The target was a ricin B lectin domain-containing protein from the fungus Rhizopogon, and the sequence used may be just one domain of it. Its binding site was a patch of loops and strands mixing hydrophobic and polar side chains, with a few lysines.

Target sequence: MSEFPEEKAYYIQNSKETSRIASVYVSKGKPFYAQPKSDNFFQKFNLKYIDKSKGLCIITESITQDSAGLPFVQANAPVLGMQIPQEWTFKQTAIGHYSIGMFSNKIEYVWDLSRQSEDDHKIVIKPNTHQELQSWTFVESNL

The starting design was a 64-residue minibinder that met this site with an N-terminal loop and two helices: MSIENFPYNLEDATTKQKIILADEYVAGLLFFIEENPDDDDEDKEIVRGFILHIRILIESILNS

Computed backbone of the complex, before any changes:
């Protein structure tokens, strides 16, 4: 069985806050949020590998076709829905759990579940500190 | 101007792609300002990040 998920559609679930699913919004400039699972949200992401052996992947929402991207590589920069795809590196954090990130200036930055308020769970990047809030699972969306 | 922290390979990007990115970054900046009115030091660094990278995109377009 491959170390990395197959090229399918998935919910991207936070490993610590398991009710929180990555969501993109059609409003230009909105960050990704981790929201409860709902048919009212765009939460179904297709994976397309550039190099699966290295976990190098493009992540694109199935309906909106917005890809996960960054405006720049800096702590607390928001993950945005973008027309121009960015390549993300998956790394296993545990069996079936992954960080999603990239390197800049020898620092690994990974998706981190940011909490601005009780109802606002923005997804940002931060230096990898191996925290469970920086870990995600890929749950098949057609099951 | 340095592009060290830029997440895209601008050398391979078309002018249209650079304009699309710039427009998306402007929208991201505007939304960030509206969402974060307290203007603390962390927020200022993000605003500067957006502005710097919008300027990098514009400069890349002008030099292409």
């Amino acid at each position: 069985m491959s170390e990395f998920p197959e090229e399918k559609a998935y919910y991207i679930q936070n490993s610590k806050e398991t009710s929180r699913i990555a969501s993109v919004y059609v409003s230009k400039g909105k960050p990704f949020y981790a929201q409860p699972k709902s048919d009212n949200f765009f939460q179904k992401f297709n994976l397309k590998y550039i190099d699966k052996s290295k976990g190098l992947c493009i992540i694109t929402e199935s309906i909106t076709q917005d890809s996960a991207g960054l405006p720049f590589v800096q702590a607390n920069a928001p993950v945005l829905g973008m027309q121009i795809p960015q390549e993300w590196t998956f790394k296993q954090t545990a069996i079936g759990h992954y960080s999603i990130g990239m390197f800049s200036n020898k620092i690994e930055y990974v998706w981190d579940l940011s909490r601005q308020s009780e109802d606002d769970h923005k997804i940002v990047i931060k230096p990898n500190t191996h925290q469970e809030l920086q870990s995600w699972t890929f749950v098949e969306s057609n099951l | 101007m340095s592009i060290e922290n830029f997440p895209y390979n601008l050398e391979d990007a078309t002018t249209k792609q650079k304009i699309i990115l710039a427009d998306e970054y402007v929208a991201g900046l505007l939304f960030f300002i509206e969402e974060n009115p307290d203007d603390d030091d962390e927020d200022k660094e993000i605003v500067r990040g957006f502005i710097l990278h919008i300027r990098i995109l514009i400069e890349s377009i002008l030099n292409s």

All structures and binding effects described here were inferred by computation, not observed in experiments.

## Design 1: Y8M

Y8M was expected to reduce affinity. In the binder's N-terminal loop, Tyr8 had packed against target Ile84 and Gln86 and hydrogen-bonded to the Ile84 backbone. Methionine kept no steady contact, probably because it lacks both the ring and the hydroxyl, and nearby loop contacts also slipped.

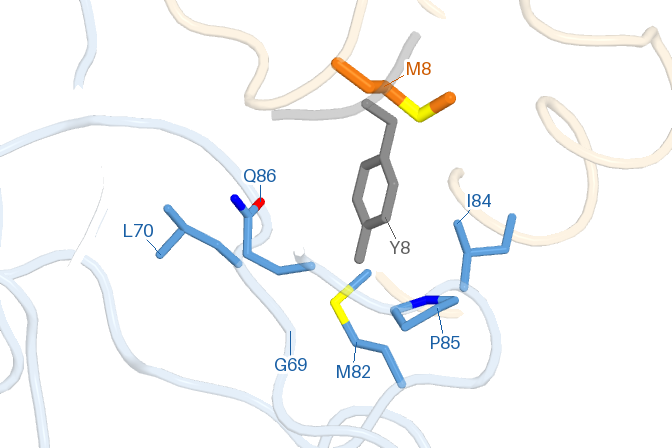
Y8M near target Met82, Ile84 and Gln86, with the old side chain gray, the new one orange and target residues blue. These views use one predicted model apiece and draw its polar contacts as dashes; the text counts only contacts that most of the models share.

## Design 2: F32W

With F32W, the modelled interface deteriorated sharply and no reliable pose emerged. Binder Phe32, in helix 1, had made no steady target contact, so lost contacts did not explain this. The larger ring may have disturbed the binder's own packing.

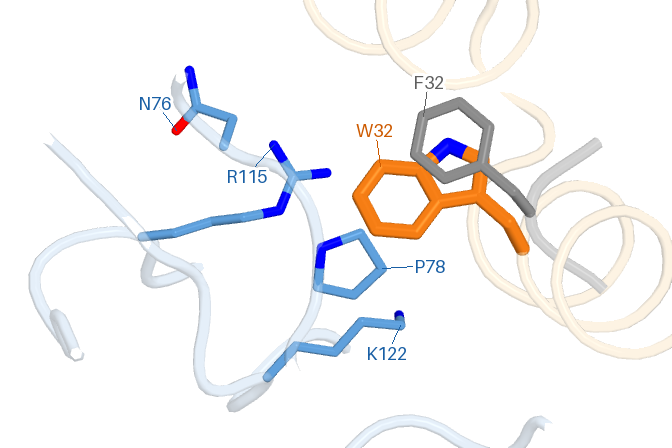
F32W with target Asn76, Pro78, Arg115 and Lys122.

## Design 3: F50I

F50I was expected to be a much weaker binder and could not be placed with confidence. From helix 2, Phe50 had rested on target Pro71, Phe72, Pro78 and Leu80. Isoleucine is hydrophobic too, but presumably too short to cover that patch.

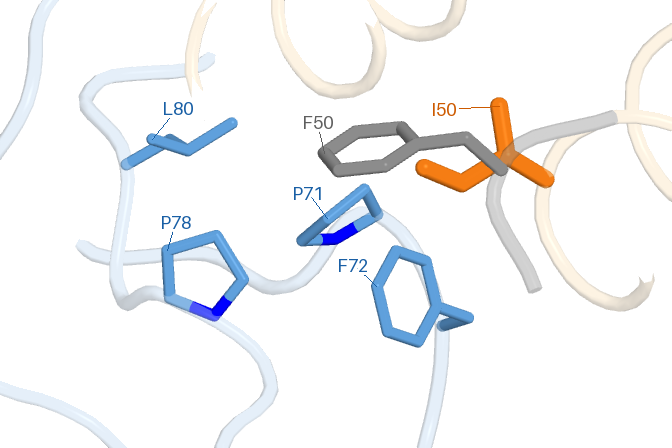
F50I beside target Pro71, Phe72, Pro78 and Leu80.

## Design 4: N5Y

N5Y underperformed in silico. The binder's loop residue Asn5 had hydrogen-bonded to target Ser104 and Asn105, and through its backbone to Val73. Tyrosine kept only the backbone bond, and its bulk may have suited the spot poorly. New salt bridges from helix 2 to target Arg115 did not compensate.

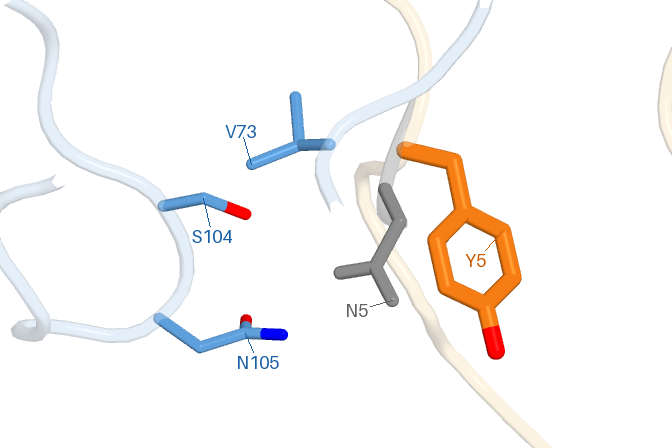
N5Y with target Val73, Ser104 and Asn105.

## Design 5: E45M

E45M was expected to reduce affinity greatly, leaving no dependable pose. Binder Glu45, in helix 2, had only used its backbone to bond with target Gln74. Methionine could do the same, so the contacts left this result unexplained.

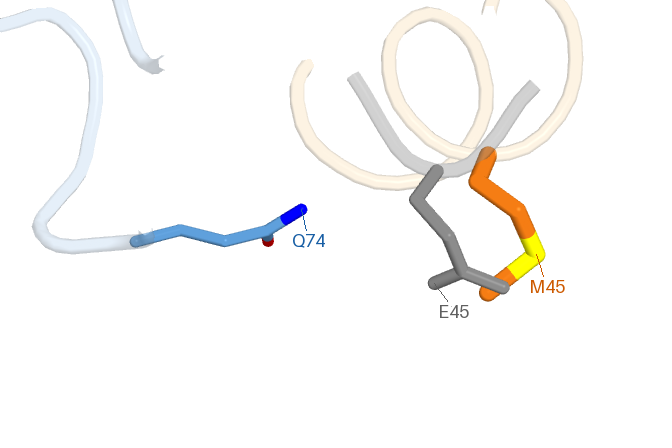
E45M near target Gln74, with the variant laid onto the earlier design's pose.

## Design 6: E4M

The modelled interface deteriorated with E4M. Binder Glu4 had leaned on target Asn105, whereas methionine found no steady partner. Binder Asn5 also lost its bond to Asn105, and Pro7 came away from target Pro71 and Phe72, suggesting that the loop had shifted.

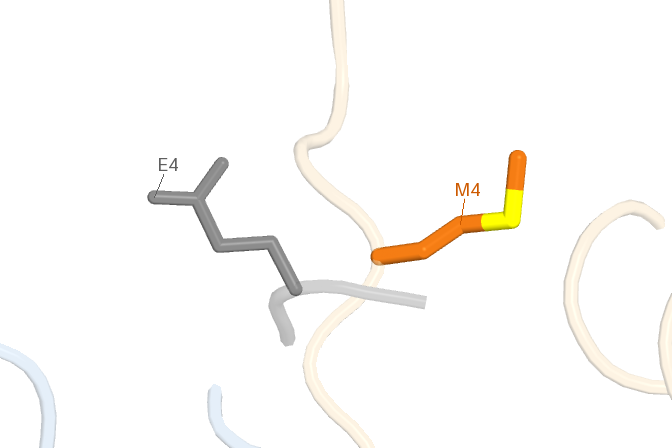
E4M, with the old binder laid onto the new pose and no target residue close enough to draw.

## Design 7: F31G

F31G was expected to be a weaker binder. Phe31, in helix 1, had packed on target Lys30 and Pro31, while glycine only grazed Pro31 and Tyr33. Removing the side chain probably cost packing, and glycine also tends to destabilize helices.

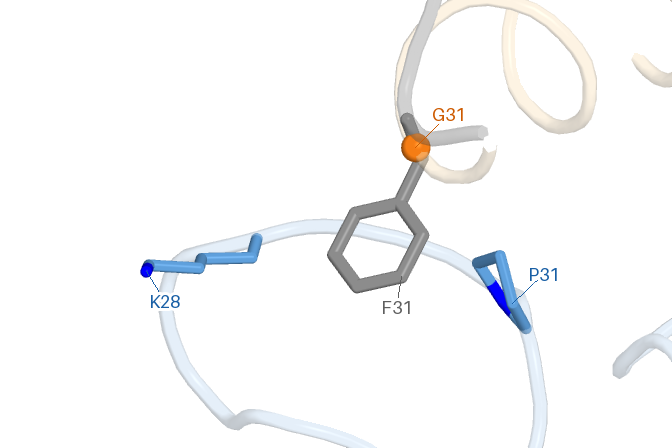
F31G near target Lys28 and Pro31, with the old binder laid onto the new pose.

## Design 8: Y25E

Y25E underperformed badly in silico, with no convincing pose. Binder Tyr25, in helix 1, had packed on target Pro71 and Met82 and hydrogen-bonded to the backbone of Leu70 and Pro71. Glutamate would put a charge on this greasy surface and cannot donate a hydrogen bond to a backbone carbonyl.

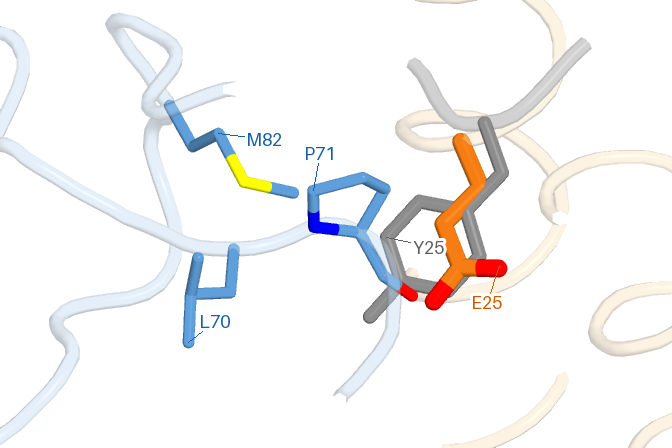
Y25E with target Leu70, Pro71 and Met82.

## Design 9: E24R and N36L

Together, E24R and N36L were expected to reduce affinity severely, and the binder's placement became uncertain. Its Glu24, in helix 1, had packed on target Met82 and Gln83 and bonded to the Gln83 backbone. Its loop residue Asn36 had merely brushed target Lys122. This design alone could not separate the two effects.

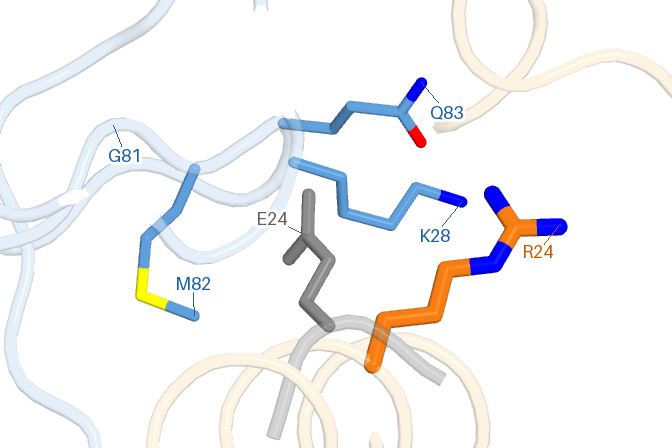
E24R near target Lys28, Met82 and Gln83, with the variant laid onto the earlier design's pose.

## Design 10: E24R

On its own, E24R also underperformed by a wide margin and gave no reliable pose, so it was enough to account for the previous result. Arginine may have been too long to reproduce glutamate's fit against target Gln83, or repelled by nearby target Lys28.

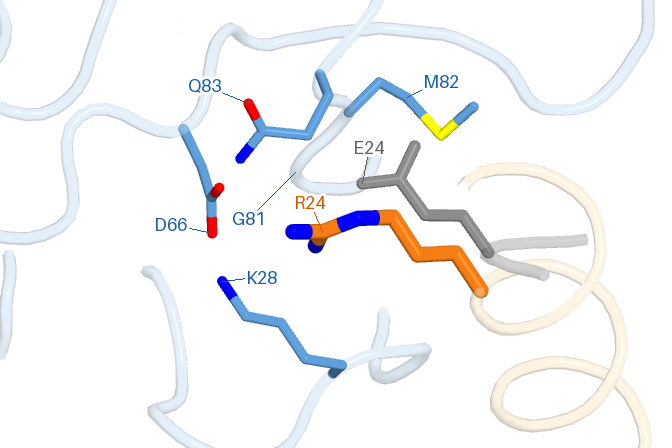
E24R with target Lys28, Asp66, Met82 and Gln83.

## Design 11: Q17E

Q17E was expected to enhance affinity and was the first mutation kept in the working design. Both side chains packed from helix 1 onto target Ile84. Binder Tyr25 gained packing on target Leu70 but lost its bond to the Pro71 backbone, a trade that did not clearly explain the gain.

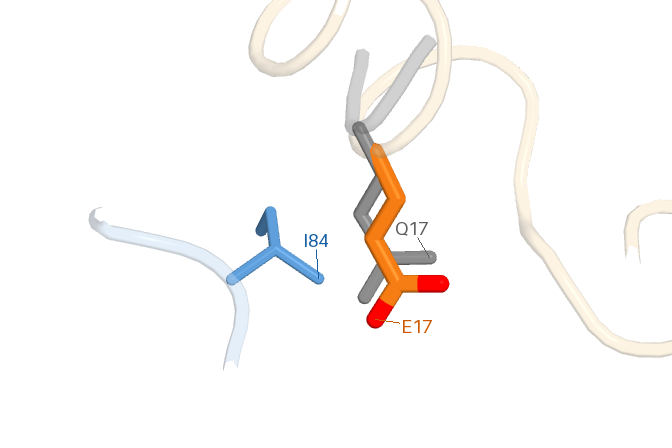
Q17E beside target Ile84.

## Design 12: H53Y

Adding H53Y gave what was expected to be a weaker binder than the working design. Tyrosine packed from helix 2 on target Phe72, as histidine had. The binder's loop gained contacts with target Met82 and Gln86, but its Pro7 and Tyr25 both lost hold of target Leu70. The bigger ring may have nudged the binder aside.

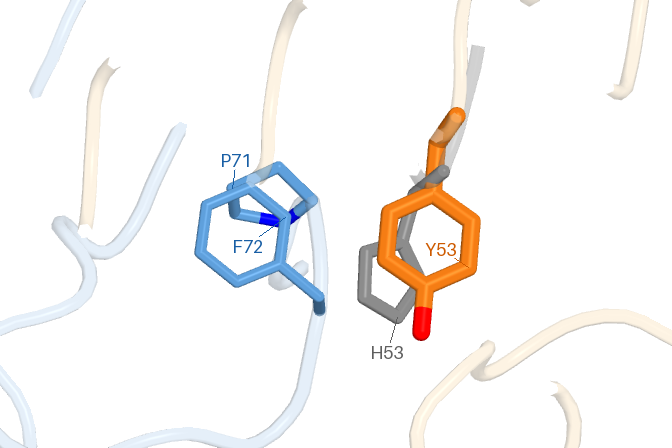
H53Y with target Pro71 and Phe72.

## Design 13: E24Q

E24Q left expected affinity about the same and was not kept. Glutamine preserved the contacts with target Met82 and Gln83, adding packing on Lys28 and another bond to Gln83. Set beside arginine, this suggested that binder position 24 needed a polar side chain of suitable size more than a negative charge.

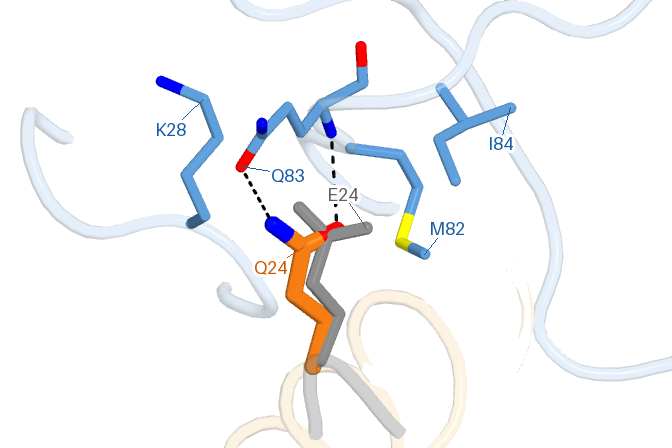
E24Q with target Lys28, Met82, Gln83 and Ile84.

## Design 14: L21I

The modelled interface improved with L21I, which joined Q17E in the working design. Like leucine, isoleucine packed from helix 1 on target Ile84. Binder Pro7 and Tyr8 gained contacts with target Gln86, and Tyr8 with Met82, perhaps because the new shape let the loop settle. Those contacts had also appeared with H53Y, so they alone did not guarantee a gain.

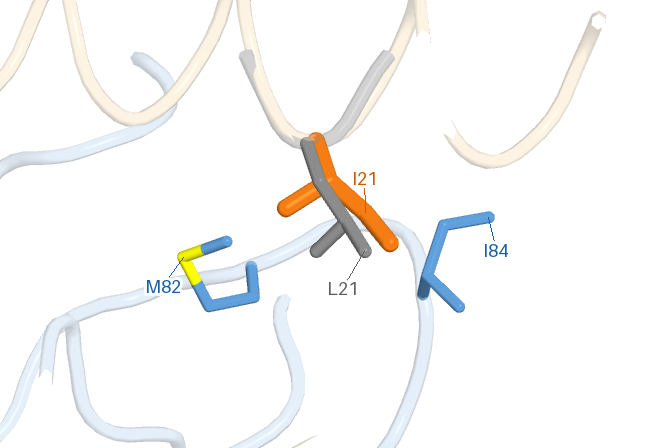
L21I beside target Met82 and Ile84.

## Design 15: N5G

N5G performed about as well as the working design in silico and was not carried forward. Glycine gave up hydrogen bonds to target Gln74, Ser104 and Asn105 but retained the backbone bond to Val73, while binder Glu4 gained one to the Asn105 backbone. The side-chain bonds thus seemed dispensable, pointing to bulk as tyrosine's likelier problem.

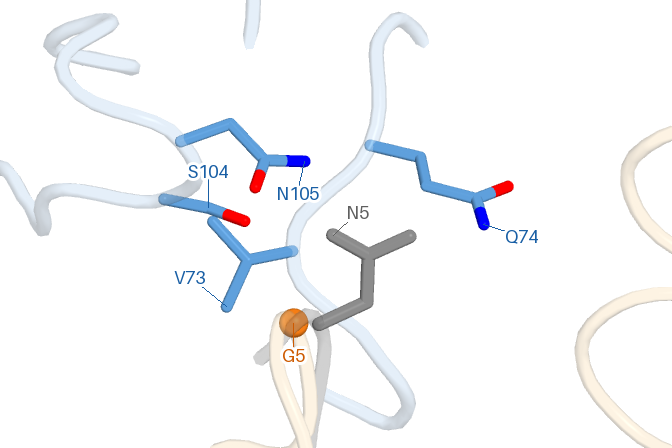
N5G with target Val73, Gln74, Ser104 and Asn105.

## Design 16: F31D and G49S

The pair F31D and G49S outperformed the working design in silico, and both were kept. Binder Asp31 gave up phenylalanine's packing on target Tyr25 and Pro31 but stayed against Lys30 and formed a salt bridge with it, which glycine could not have done. In helix 2, Gly49 had hardly reached target Phe72, whereas serine packed on it and hydrogen-bonded to Gln74. Binder His53 also gained a bond to the target Pro71 backbone as binder Tyr25 lost one. Neither mutation was tried alone, so the credit could not be divided.

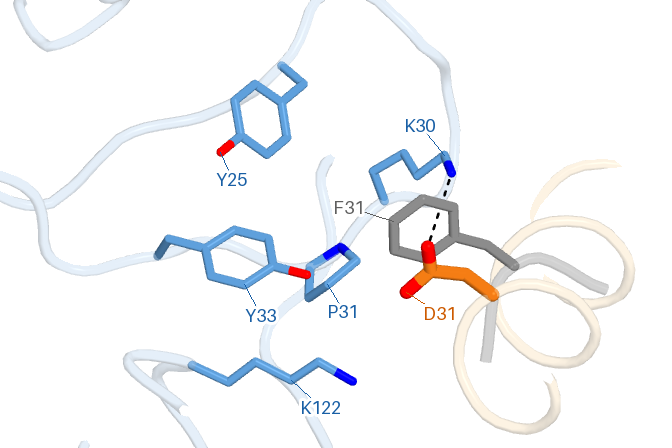
F31D with target Tyr25, Lys30, Pro31, Tyr33 and Lys122.

## What the predictions favored

The best design carried Q17E, L21I, F31D and G49S. It had a confidently modelled interface and was expected to be a much stronger binder than the start.

Final sequence: MSIENFPYNLEDATTKEKIIIADEYVAGLLDFIEENPDDDDEDKEIVRSFILHIRILIESILNS

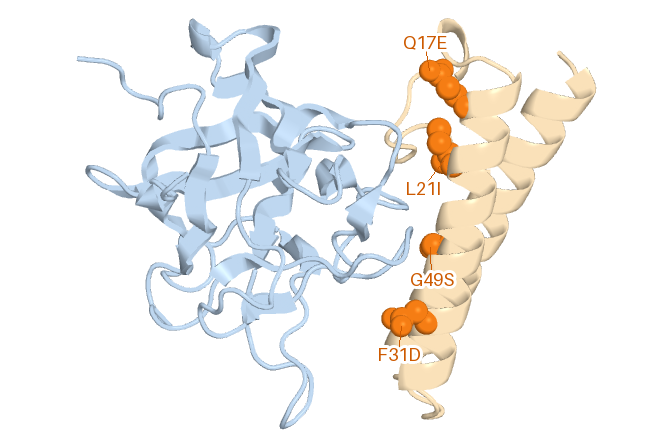
The final complex, with the target pale blue, the binder pale orange and side chains that differ from the start as orange spheres.

The predictions favored aromatic side chains at three binder positions: Phe50 on the target patch from Pro71 to Leu80, and Tyr8 and Tyr25, whose rings packed while their hydroxyls could reach the target backbone. Against target Ile84, they preferred isoleucine at binder position 21 and glutamate at 17. Position 24 suited glutamate or glutamine facing target Gln83, and position 5 accepted asparagine or glycine, bonding through its backbone to target Val73. Aspartate at 31 by target Lys30 and serine at 49 by target Gln74 were favored as a pair.

The changes to avoid, by these models, were replacing those three aromatics with the non-aromatic residues tried, arginine at binder position 24, glycine at 31, larger rings at 5, 32 or 53, and methionine in place of Glu4 or Glu45.